# Varying an antibody Fv against a bacterial DUF2190 domain-containing protein

The starting design was an antibody Fv that sat against loops and strands of its target, a bacterial DUF2190 domain-containing protein. All structures and binding outcomes here were computed rather than measured.

Target: MGPTTGCLEKSVKCTAAIATAFLIAKFGADDDTLSQATAATEPLIGIFQHTTSAAGEEIRVALDGISKVKLGGTVTRGDRLTSDANGKAVAIGAVAGTNYNSIGTALASGVADDIIPVHLCPSRPQG

Starting design: VH: QVQLVQSGAEVKKPGASVKVSCKASGYTFTKHAIHWVRQAPGQRLEWMGWISPLNGETKYSQKFQGRVTITRDTSASTAYMELSSLRSEDTAVYYCAGKGRYDSSDYELDYWGQGTLVTVSS VL: DIQMTQSPSTLSASVGDRVTITCRASQSINKALAWYQQKPGKAPKLLIYDASSLQSGVPSRFSGSGSGTEFTLTISSLQPDDFATYYCQQSADAPYTFGQGTKVEIK

The predicted pose of the binder on its target:
């Protein structure tokens, strides 16, 4: 089965406040909720486009296409990206065959706390 | 193996400056930020700032803004921390630190230099 | 700045005891918390990152837990090598502040 393509943003409920824009999202407990990612092994699905101040607020999420992402470390253009504990993007390590989940590919280089464009590689939903 | 080796202890008078070096080895120098953290006698660890060696971008704790300058020399794989207008309260051990794990963020302090004692006294 | 408050400041314990150290953040830091061990005259050693992930080479008697504002470091059965000072550090927002430290002393 080939990759899914399209420019998709969706409004969803967040499970907790999202304090910074362009953080990586993972699936929440309910079908209509997403949470800020906290680890590379979580089911990463998209990028939150703005902030919220409380659980249950609606937030827009980019699910494919090109989005901005906030970095948690040094990234080179072309690196595959995953999430750190802050929901920020970091380069996937050099260990081949590791089952880290990827959110996409860096379209620019940057350092921690920069916001860069990422190509969200369509992925099969987990779960 | 990752190693951070710092320059030796220094004794300074109030009002002077000090520059501490941190030579990195065992990894690609530009891949990870280098942090500077100090510890005065009997006090907690205190984050001073960091540099991203790829492009030289720095971030400083507001407490040290205007007195601290962090730089790097990529050809020598070395970061530097310079603290100016020294006071007796700046007497401390100064550490450089950084990460060494793939997929981790640049905020984690996995590898530490041995520390550099800077003593500021009349 | 995010303030990190550790408790207790000093803890007396015997070999074999279960030891628990707490760290509170002044605002949510999700799981962006590390624990360090420091012995006199030495640089800190990373024990736990991302609140609960054990650093390579660290004995399994060390564990971390928590999310948001409250975090714990637990040593399940204290060993002679574990008498040291322990620090938490948040990595959510600069300056990346440390707690005051908890000194674990032999009883």
């Amino acid at each position: 089965m080939g990759p899914t393509t399209g420019c998709l943003e969706k409004s969803v409920k967040c499970t907790a406040a999202i304090a910074t824009a362009f953080l990586i999202a993972k699936f929440g407990a309910d079908d209509d909720t997403l949470s800020q990612a906290t680890a590379a092994t979580e089911p990463l699905i998209g990028i939150f486009q703005h902030t919220t101040s409380a659980a249950g607020e609606e937030i827009r999420v980019a699910l494919d296409g090109i989005s901005k992402v906030k970095l948690g470390g040094t990234v080179t253009r072309g690196d595959r990206l995953t999430s750190d504990a802050n929901g920020k993007a970091v380069a996937i390590g050099a260990v081949a065959g590791t089952n880290y989940n990827s959110i996409g590919t860096a379209l620019a280089s940057g350092v921690a706390d920069d916001i860069i464009p990422v190509h969200l590689c369509p992925s099969r939903p987990q779960g | 193996q990752v190693q951070l080796v710092q320059s030796g202890a220094e004794v300074k008078k109030p009002g002077a400056s000090v520059k501490v070096s941190c030579k990195a080895s065992g990894y690609t120098f530009t891949k990870h930020a280098i942090h500077w953290v100090r510890q005065a006698p009997g006090q907690r660890l205190e984050w001073m700032g960091w540099i991203s060696p790829l492009n030289g971008e720095t971030k400083y704790s507001q407490k040290f803004q205007g007195r601290v300058t962090i730089t790097r020399d990529t050809s020598a794989s070395t970061a530097y921390m310079e603290l100016s207008s020294l006071r007796s309260e700046d007497t401390a051990v100064y550490y450089c630190a950084g990460k060494g794990r793939y997929d981790s963020s640049d905020y984690e302090l996995d590898y530490w230099g041995q520390g550099t004692l800077v003593t500021v006294s009349s | 700045d995010i303030q990190m408050t550790q408790s207790p400041s000093t803890l007396s314990a015997s070999v074999g005891d279960r030891v628990t150290i707490t760290c509170r953040a002044s605002q949510s830091i999700n799981k962006a918390l590390a624990w360090y061990q420091q012995k006199p005259g030495k640089a800190p050693k990373l024990l736990i990152y991302d609140a609960s992930s054990l650093q390579s080479g660290v004995p399994s008697r060390f564990s971390g837990s928590g999310s948001g504002t409250e975090f714990t470091l637990t040593i399940s059965s204290l060993q002679p090598d574990d008498f040291a000072t322990y620090y938490c550090q948040q990595s959510a927002d600069a300056p990346y502040t440390f707690g005051q430290g908890t000194k674990v002393e032999i009883k």

Numbering is sequential along each chain; binder residues are labelled heavy or light. Heavy CDR3 reached target G72 to T74, D84, K88, G93, Y100 and D113. Heavy CDR2 lay along target V111 to D114, while the light chain touched target A85 and N86. Each trial changed the best design so far, called the parent.

## Trial 1: heavy D to Y at position 103; light K to W at 31, A to L at 92

Heavy D103 had hydrogen-bonded to target Y100, while the light residues grazed target T38, A85, N86 and K88. The result was a large predicted loss. No reliable pose emerged; three bulkier side chains may have crowded the interface.

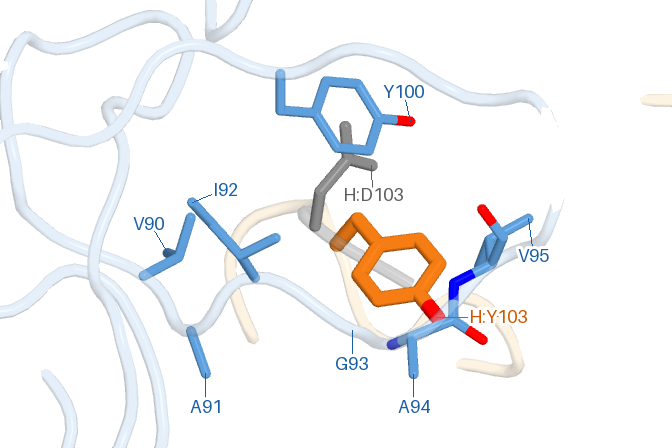
Heavy D to Y at position 103 near target G93 and Y100, with the old side chain gray, the new orange and the target blue. Dashes in these pictures mark polar contacts in a single prediction; the discussion ignores those that don't recur across predictions.

## Trial 2: heavy D to N at position 103, S to G at 104, S to Y at 105

Heavy D103 had bonded to target Y100, heavy S104 skimmed V90, and heavy S105 rested on D84. Computed binding went down sharply. The placement was uncertain, but tyrosine may not have fitted the serine's space.

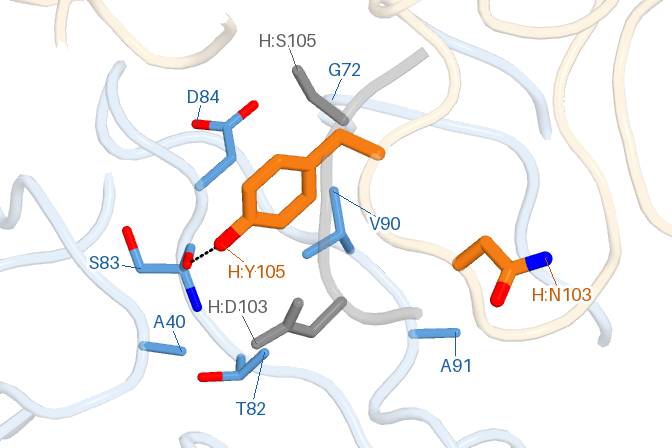
Heavy S to Y at 105 and D to N at 103, near target D84 and V90.

## Trial 3: heavy D to N at position 106; light D to Q at 50

Heavy D106 had hydrogen-bonded to target G72 and T74, and light D50 touched target A85. This was a far poorer predicted binder, without a dependable pose. Neutral asparagine may have accepted hydrogen bonds from T74 less well, although the light change could also have mattered.

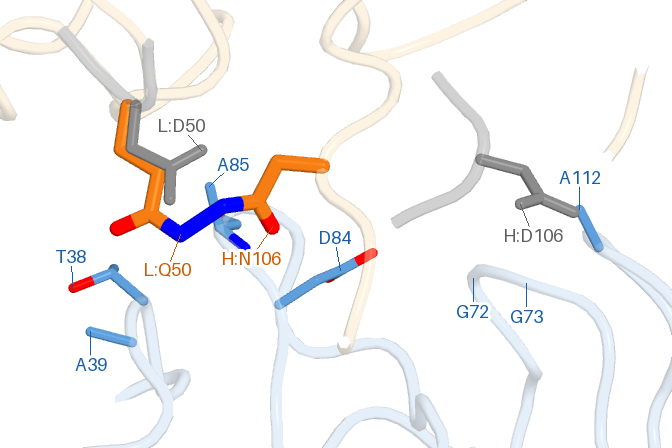
Heavy D to N at 106 and light D to Q at 50, near target G72 and A85.

## Trial 4: heavy K to D at position 31, Y to S at 107

Heavy K31 had brushed target T74 and D79; heavy Y107 lay against target G72 and K88, hydrogen-bonding to K88 and D113. The changes were predicted to destabilize the complex greatly. Contacts were unresolved, but serine probably lacked tyrosine's reach.

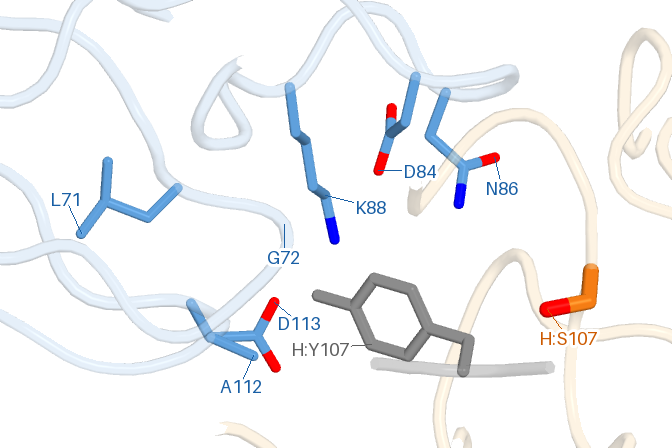
Heavy Y to S at 107, near target K88 and D113.

## Trial 5: heavy Y to R at position 102; light S to Y at 91

Heavy Y102 had rested on target G93, and the light S91 backbone bonded to target N86. Computed binding went up, making this the parent. Heavy R102 only grazed target A91, and light Y91 kept the backbone bond. Light N30 and K31 settled onto target T38 as heavy L54 left T74, so a shift in seating may have helped.

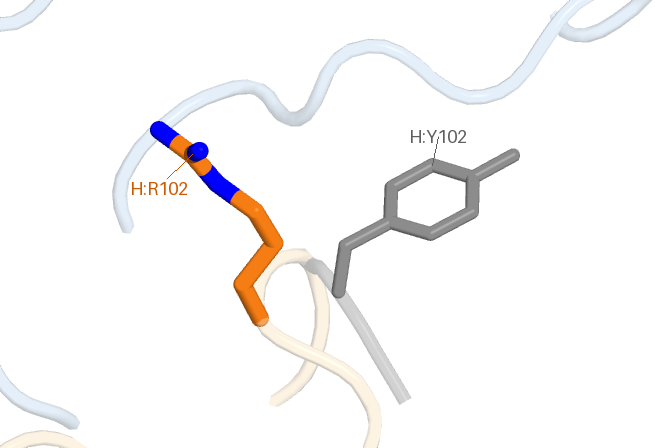
Heavy Y to R at 102, with no target residue close enough to draw.

## Trial 6: heavy K to N at position 31, A to L at 33

In this parent, the heavy K31 backbone bonded to target T74, and heavy A33 had no steady contact. Predicted binding was essentially unchanged, so the parent stayed. Heavy N31 kept the bond and heavy L33 reached target A112, but lost packing elsewhere on V111 and A112 perhaps offset this.

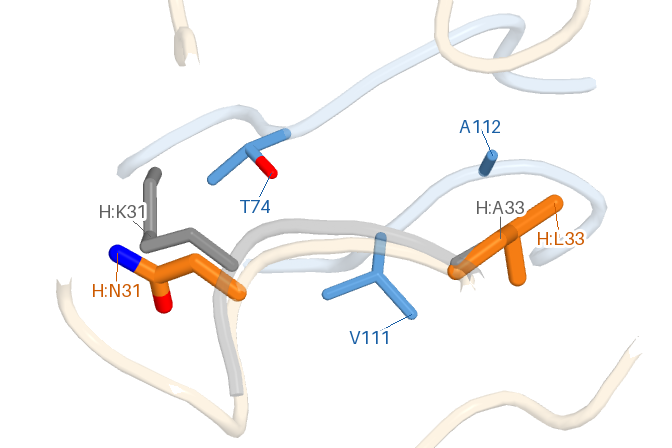
Heavy K to N at 31 and A to L at 33, near target T74 and A112.

## Trial 7: heavy Y to T at position 107, L to E at 109; light A to S at 92

Heavy Y107 had bridged target K88 and D113, heavy L109 made no lasting contact, and light A92 skimmed target N86. A large predicted loss followed, with no trustworthy pose. Removing the tyrosine was again a plausible cause.

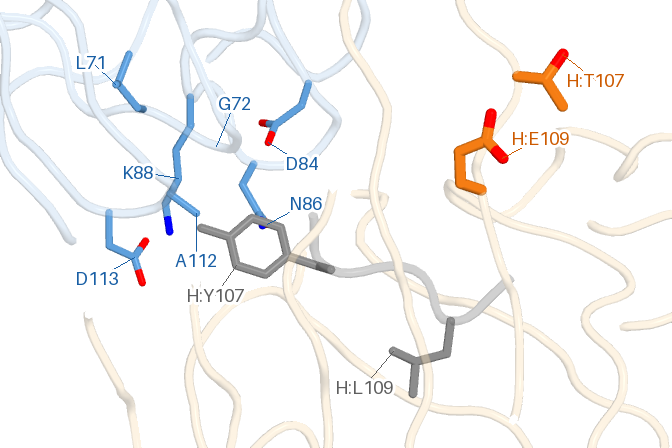
Heavy Y to T at 107 and L to E at 109, with target K88 and D113.

## Trial 8: heavy K to A at position 31, Y to E at 107; light N to Q at 30, Y to F at 91

Heavy K31 and light Y91 had made backbone bonds to target T74 and N86. Light N30 touched target T38, and heavy Y107 held K88 and D113. The set was predicted to diminish binding severely. The pose was unclear, though glutamate might have been repelled by target D113.

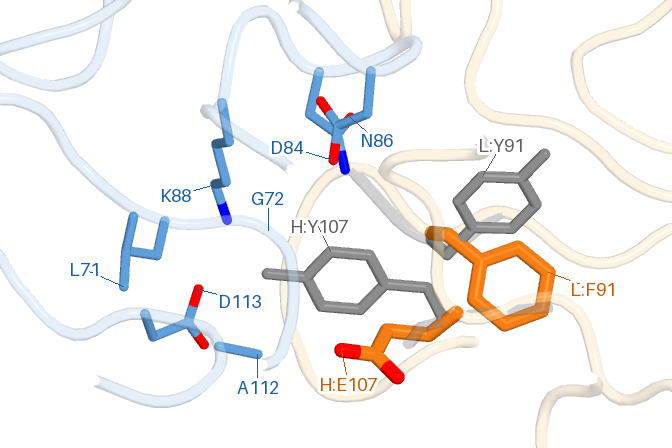
Heavy Y to E at 107 and light Y to F at 91, near target N86, K88 and D113.

## Trial 9: heavy S to A at position 52, S to R at 104; light K to V at 31, A to S at 92

Heavy S52 had contacted target V111 and light K31 target T38; the others grazed V90 and N86. This better predicted binder became the parent. Light V31 covered target T38 and A85, heavy A52 stayed on V111, and heavy K31 bonded to T76, though light N30 left T38. Small nonpolar side chains may have suited these methyl-bearing patches, but no change was isolated.

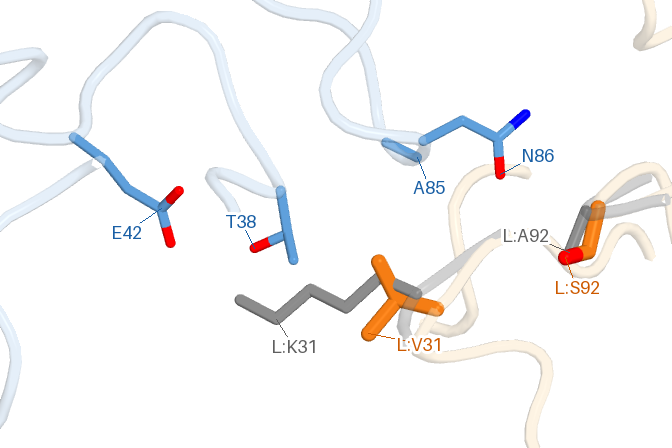
Light K to V at 31 and A to S at 92, near target T38, A85 and N86.

## Trial 10: heavy W to M at position 50; light N to K at 30, A to G at 32

Heavy W50 had leaned on target A112, while the light residues brushed target Q36, A85 and N86. Computed binding fell steeply, leaving no credible pose. The broad tryptophan ring may have supported the interface's shape.

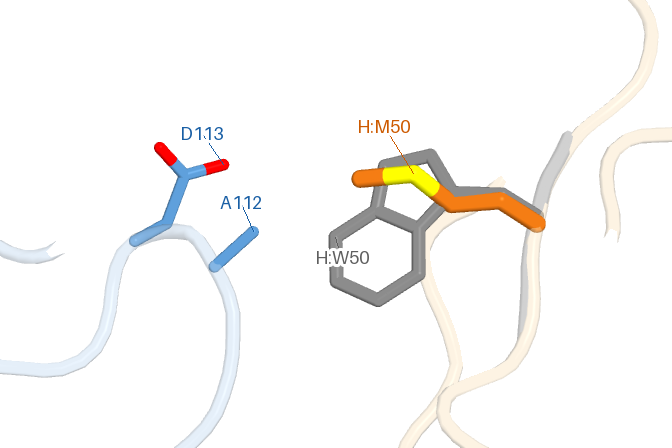
Heavy W to M at 50, near target A112 and D113.

## Trial 11: heavy S to G at position 105; light A to I at 32

Heavy S105 had touched target D84, and light A32 skirted target A85 and N86. The pair was predicted to destabilize the complex strongly. With contacts uncertain, a loosened loop and crowding by isoleucine were both possible explanations.

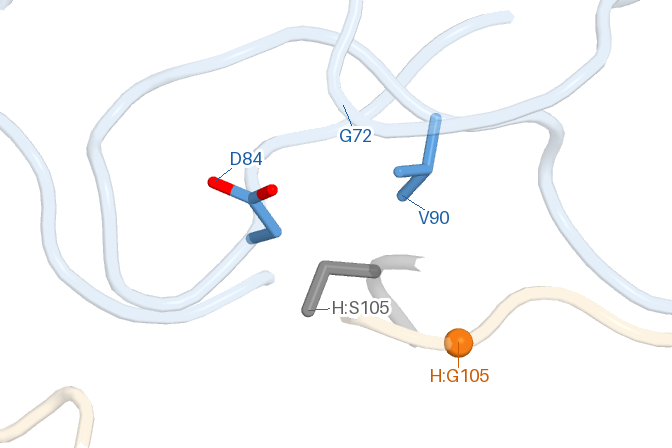
Heavy S to G at 105, near target D84.

## Trial 12: heavy W to I at position 50, N to H at 55, K to D at 59; light A to Q at 32

Heavy W50 and N55 had contacted target A112 and V111, heavy K59 formed a salt bridge with D113, and light A32 grazed A85 and N86. The predicted loss was large, with no settled pose. Turning the salt bridge into a like-charge pair probably contributed.

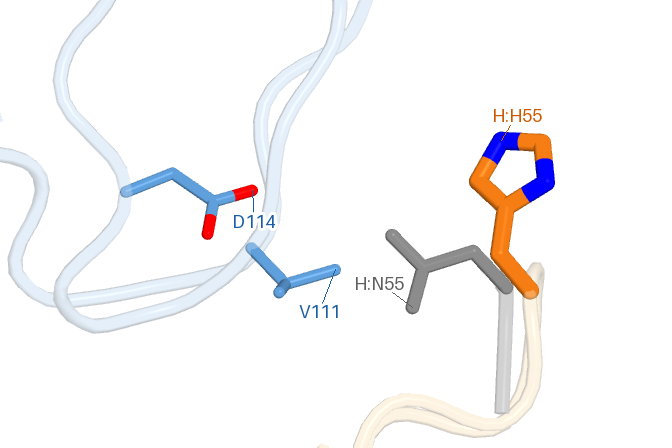
Heavy N to H at 55, near target V111 and D114.

## Trial 13: heavy K to N at position 31, E to K at 57

Heavy K31 had bonded to target T76; heavy E57 lay on target V111, near the similarly negative D114. The changes were predicted to boost binding and were kept. Heavy K57 formed a salt bridge with target D114 and bonded to the A112 backbone, while the heavy N31 backbone bonded to target T74. Replacing repulsion with attraction was the likely reason, though it was not tested alone.

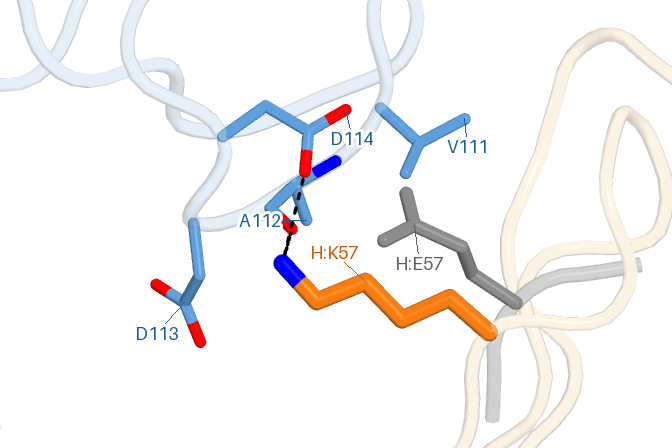
Heavy E to K at 57, near target V111, A112 and D114.

## Trial 14: heavy R to K at position 102; light A to L at 32

Heavy R102 had by now formed a salt bridge with target D79, while light A32 still skimmed A85 and N86. Computed binding went down. Heavy K102 lay on target A91 without the bridge, and light L32 pressed on A85 and N86. Contacts elsewhere with target T74, K88 and T38 disappeared, suggesting that added bulk might have displaced the binder.

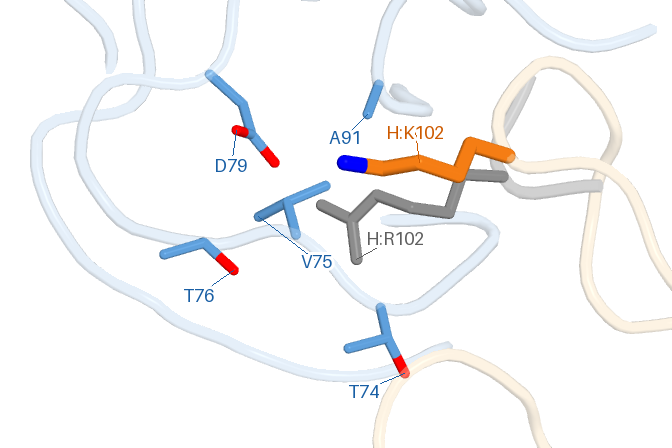
Heavy R to K at 102, near target D79 and A91.

## Trial 15: heavy N to S at position 31, K to Y at 57, D to Y at 103; light Y to T at 91

The old residues had bonded, respectively, to target T74, A112 and D114, Y100, and N86. The variant was a much poorer predicted binder. The new tyrosines still touched target V111 and Y100, but of those bonds only the one to N86 survived. Packing apparently could not replace polar pairing.

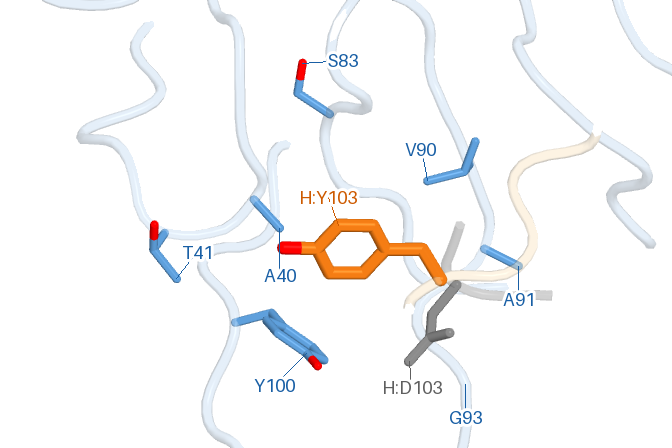
Heavy D to Y at 103, near target G93 and Y100.

## Trial 16: heavy A to L at position 33, K to N at 99, E to L at 108

None of these residues had touched the target steadily. The changes gave a predicted gain and were carried forward. Heavy L33 replaced heavy W50 against target A112, and heavy R102 bonded to the target T74 backbone. The same leucine had brought no net gain in trial 6, so the other changes perhaps helped indirectly; the contacts did not settle this.

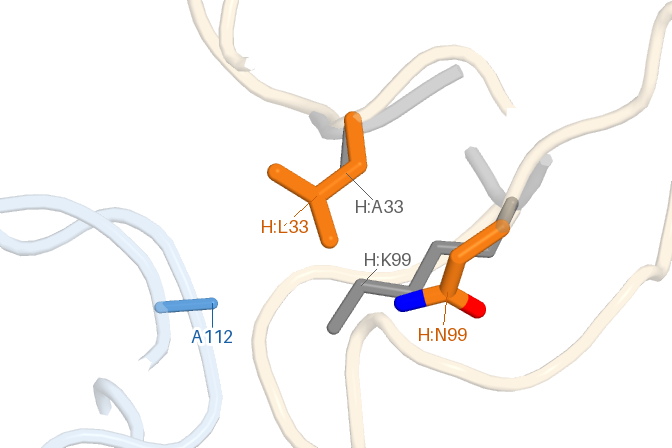
Heavy A to L at 33 and K to N at 99, with target A112.

## Trial 17: heavy R to E at position 102; light N to S at 30

Heavy R102 had engaged target T74 and D79, and light N30 rested on target T38. Computed binding held about level, and the parent stayed. Heavy E102 moved onto target G93, while heavy D103 traded its bond to Y100 for a backbone bond with A91. Regained packing on target A112 and G72 may have compensated for the lost salt bridge.

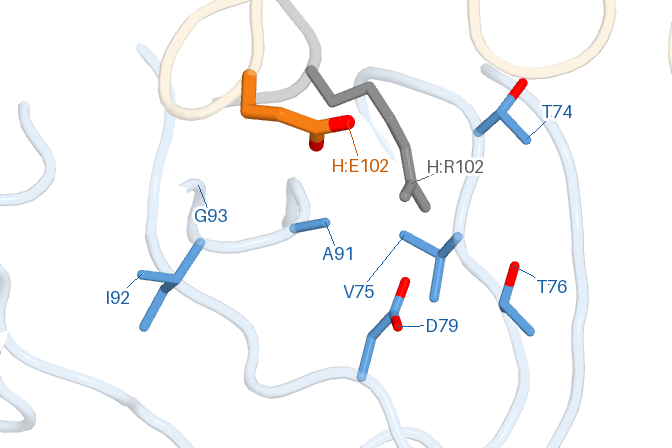
Heavy R to E at 102, near target D79 and G93.

## What this target wants from a binder

The design from trial 16 was the best overall, a far better predicted binder than the start. It combined the changes from trials 5, 9, 13 and 16.

Final design: VH: QVQLVQSGAEVKKPGASVKVSCKASGYTFTNHLIHWVRQAPGQRLEWMGWIAPLNGKTKYSQKFQGRVTITRDTSASTAYMELSSLRSEDTAVYYCAGNGRRDRSDYLLDYWGQGTLVTVSS VL: DIQMTQSPSTLSASVGDRVTITCRASQSINVALAWYQQKPGKAPKLLIYDASSLQSGVPSRFSGSGSGTEFTLTISSLQPDDFATYYCQQYSDAPYTFGQGTKVEIK

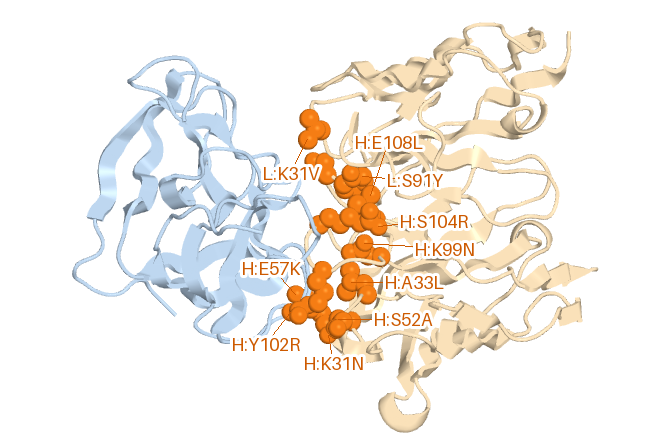
The final complex, with the target pale blue, the binder pale orange and side chains that differ from the start as orange spheres.

The predictions favored preserving the heavy CDR3 core: aspartate at 103 by target Y100, small serine at 105 by D84, aspartate at 106 by G72 and G73, and tyrosine at 107 spanning K88 and D113. They also favored lysines at heavy 57 and 59, facing acidic target D114 and D113. Nonpolar side chains suited heavy 33 and 52, against target A112 and V111, and light 31, against target T38 and A85. Heavy 31 and light 91 bonded through their backbones, and the salt bridge from heavy 102 appeared replaceable.

The predictions disfavored variants that altered that core, replaced heavy W50 or the small light A32, or put an acid at heavy 59. Because every trial combined changes, these preferences for single positions remain inferences.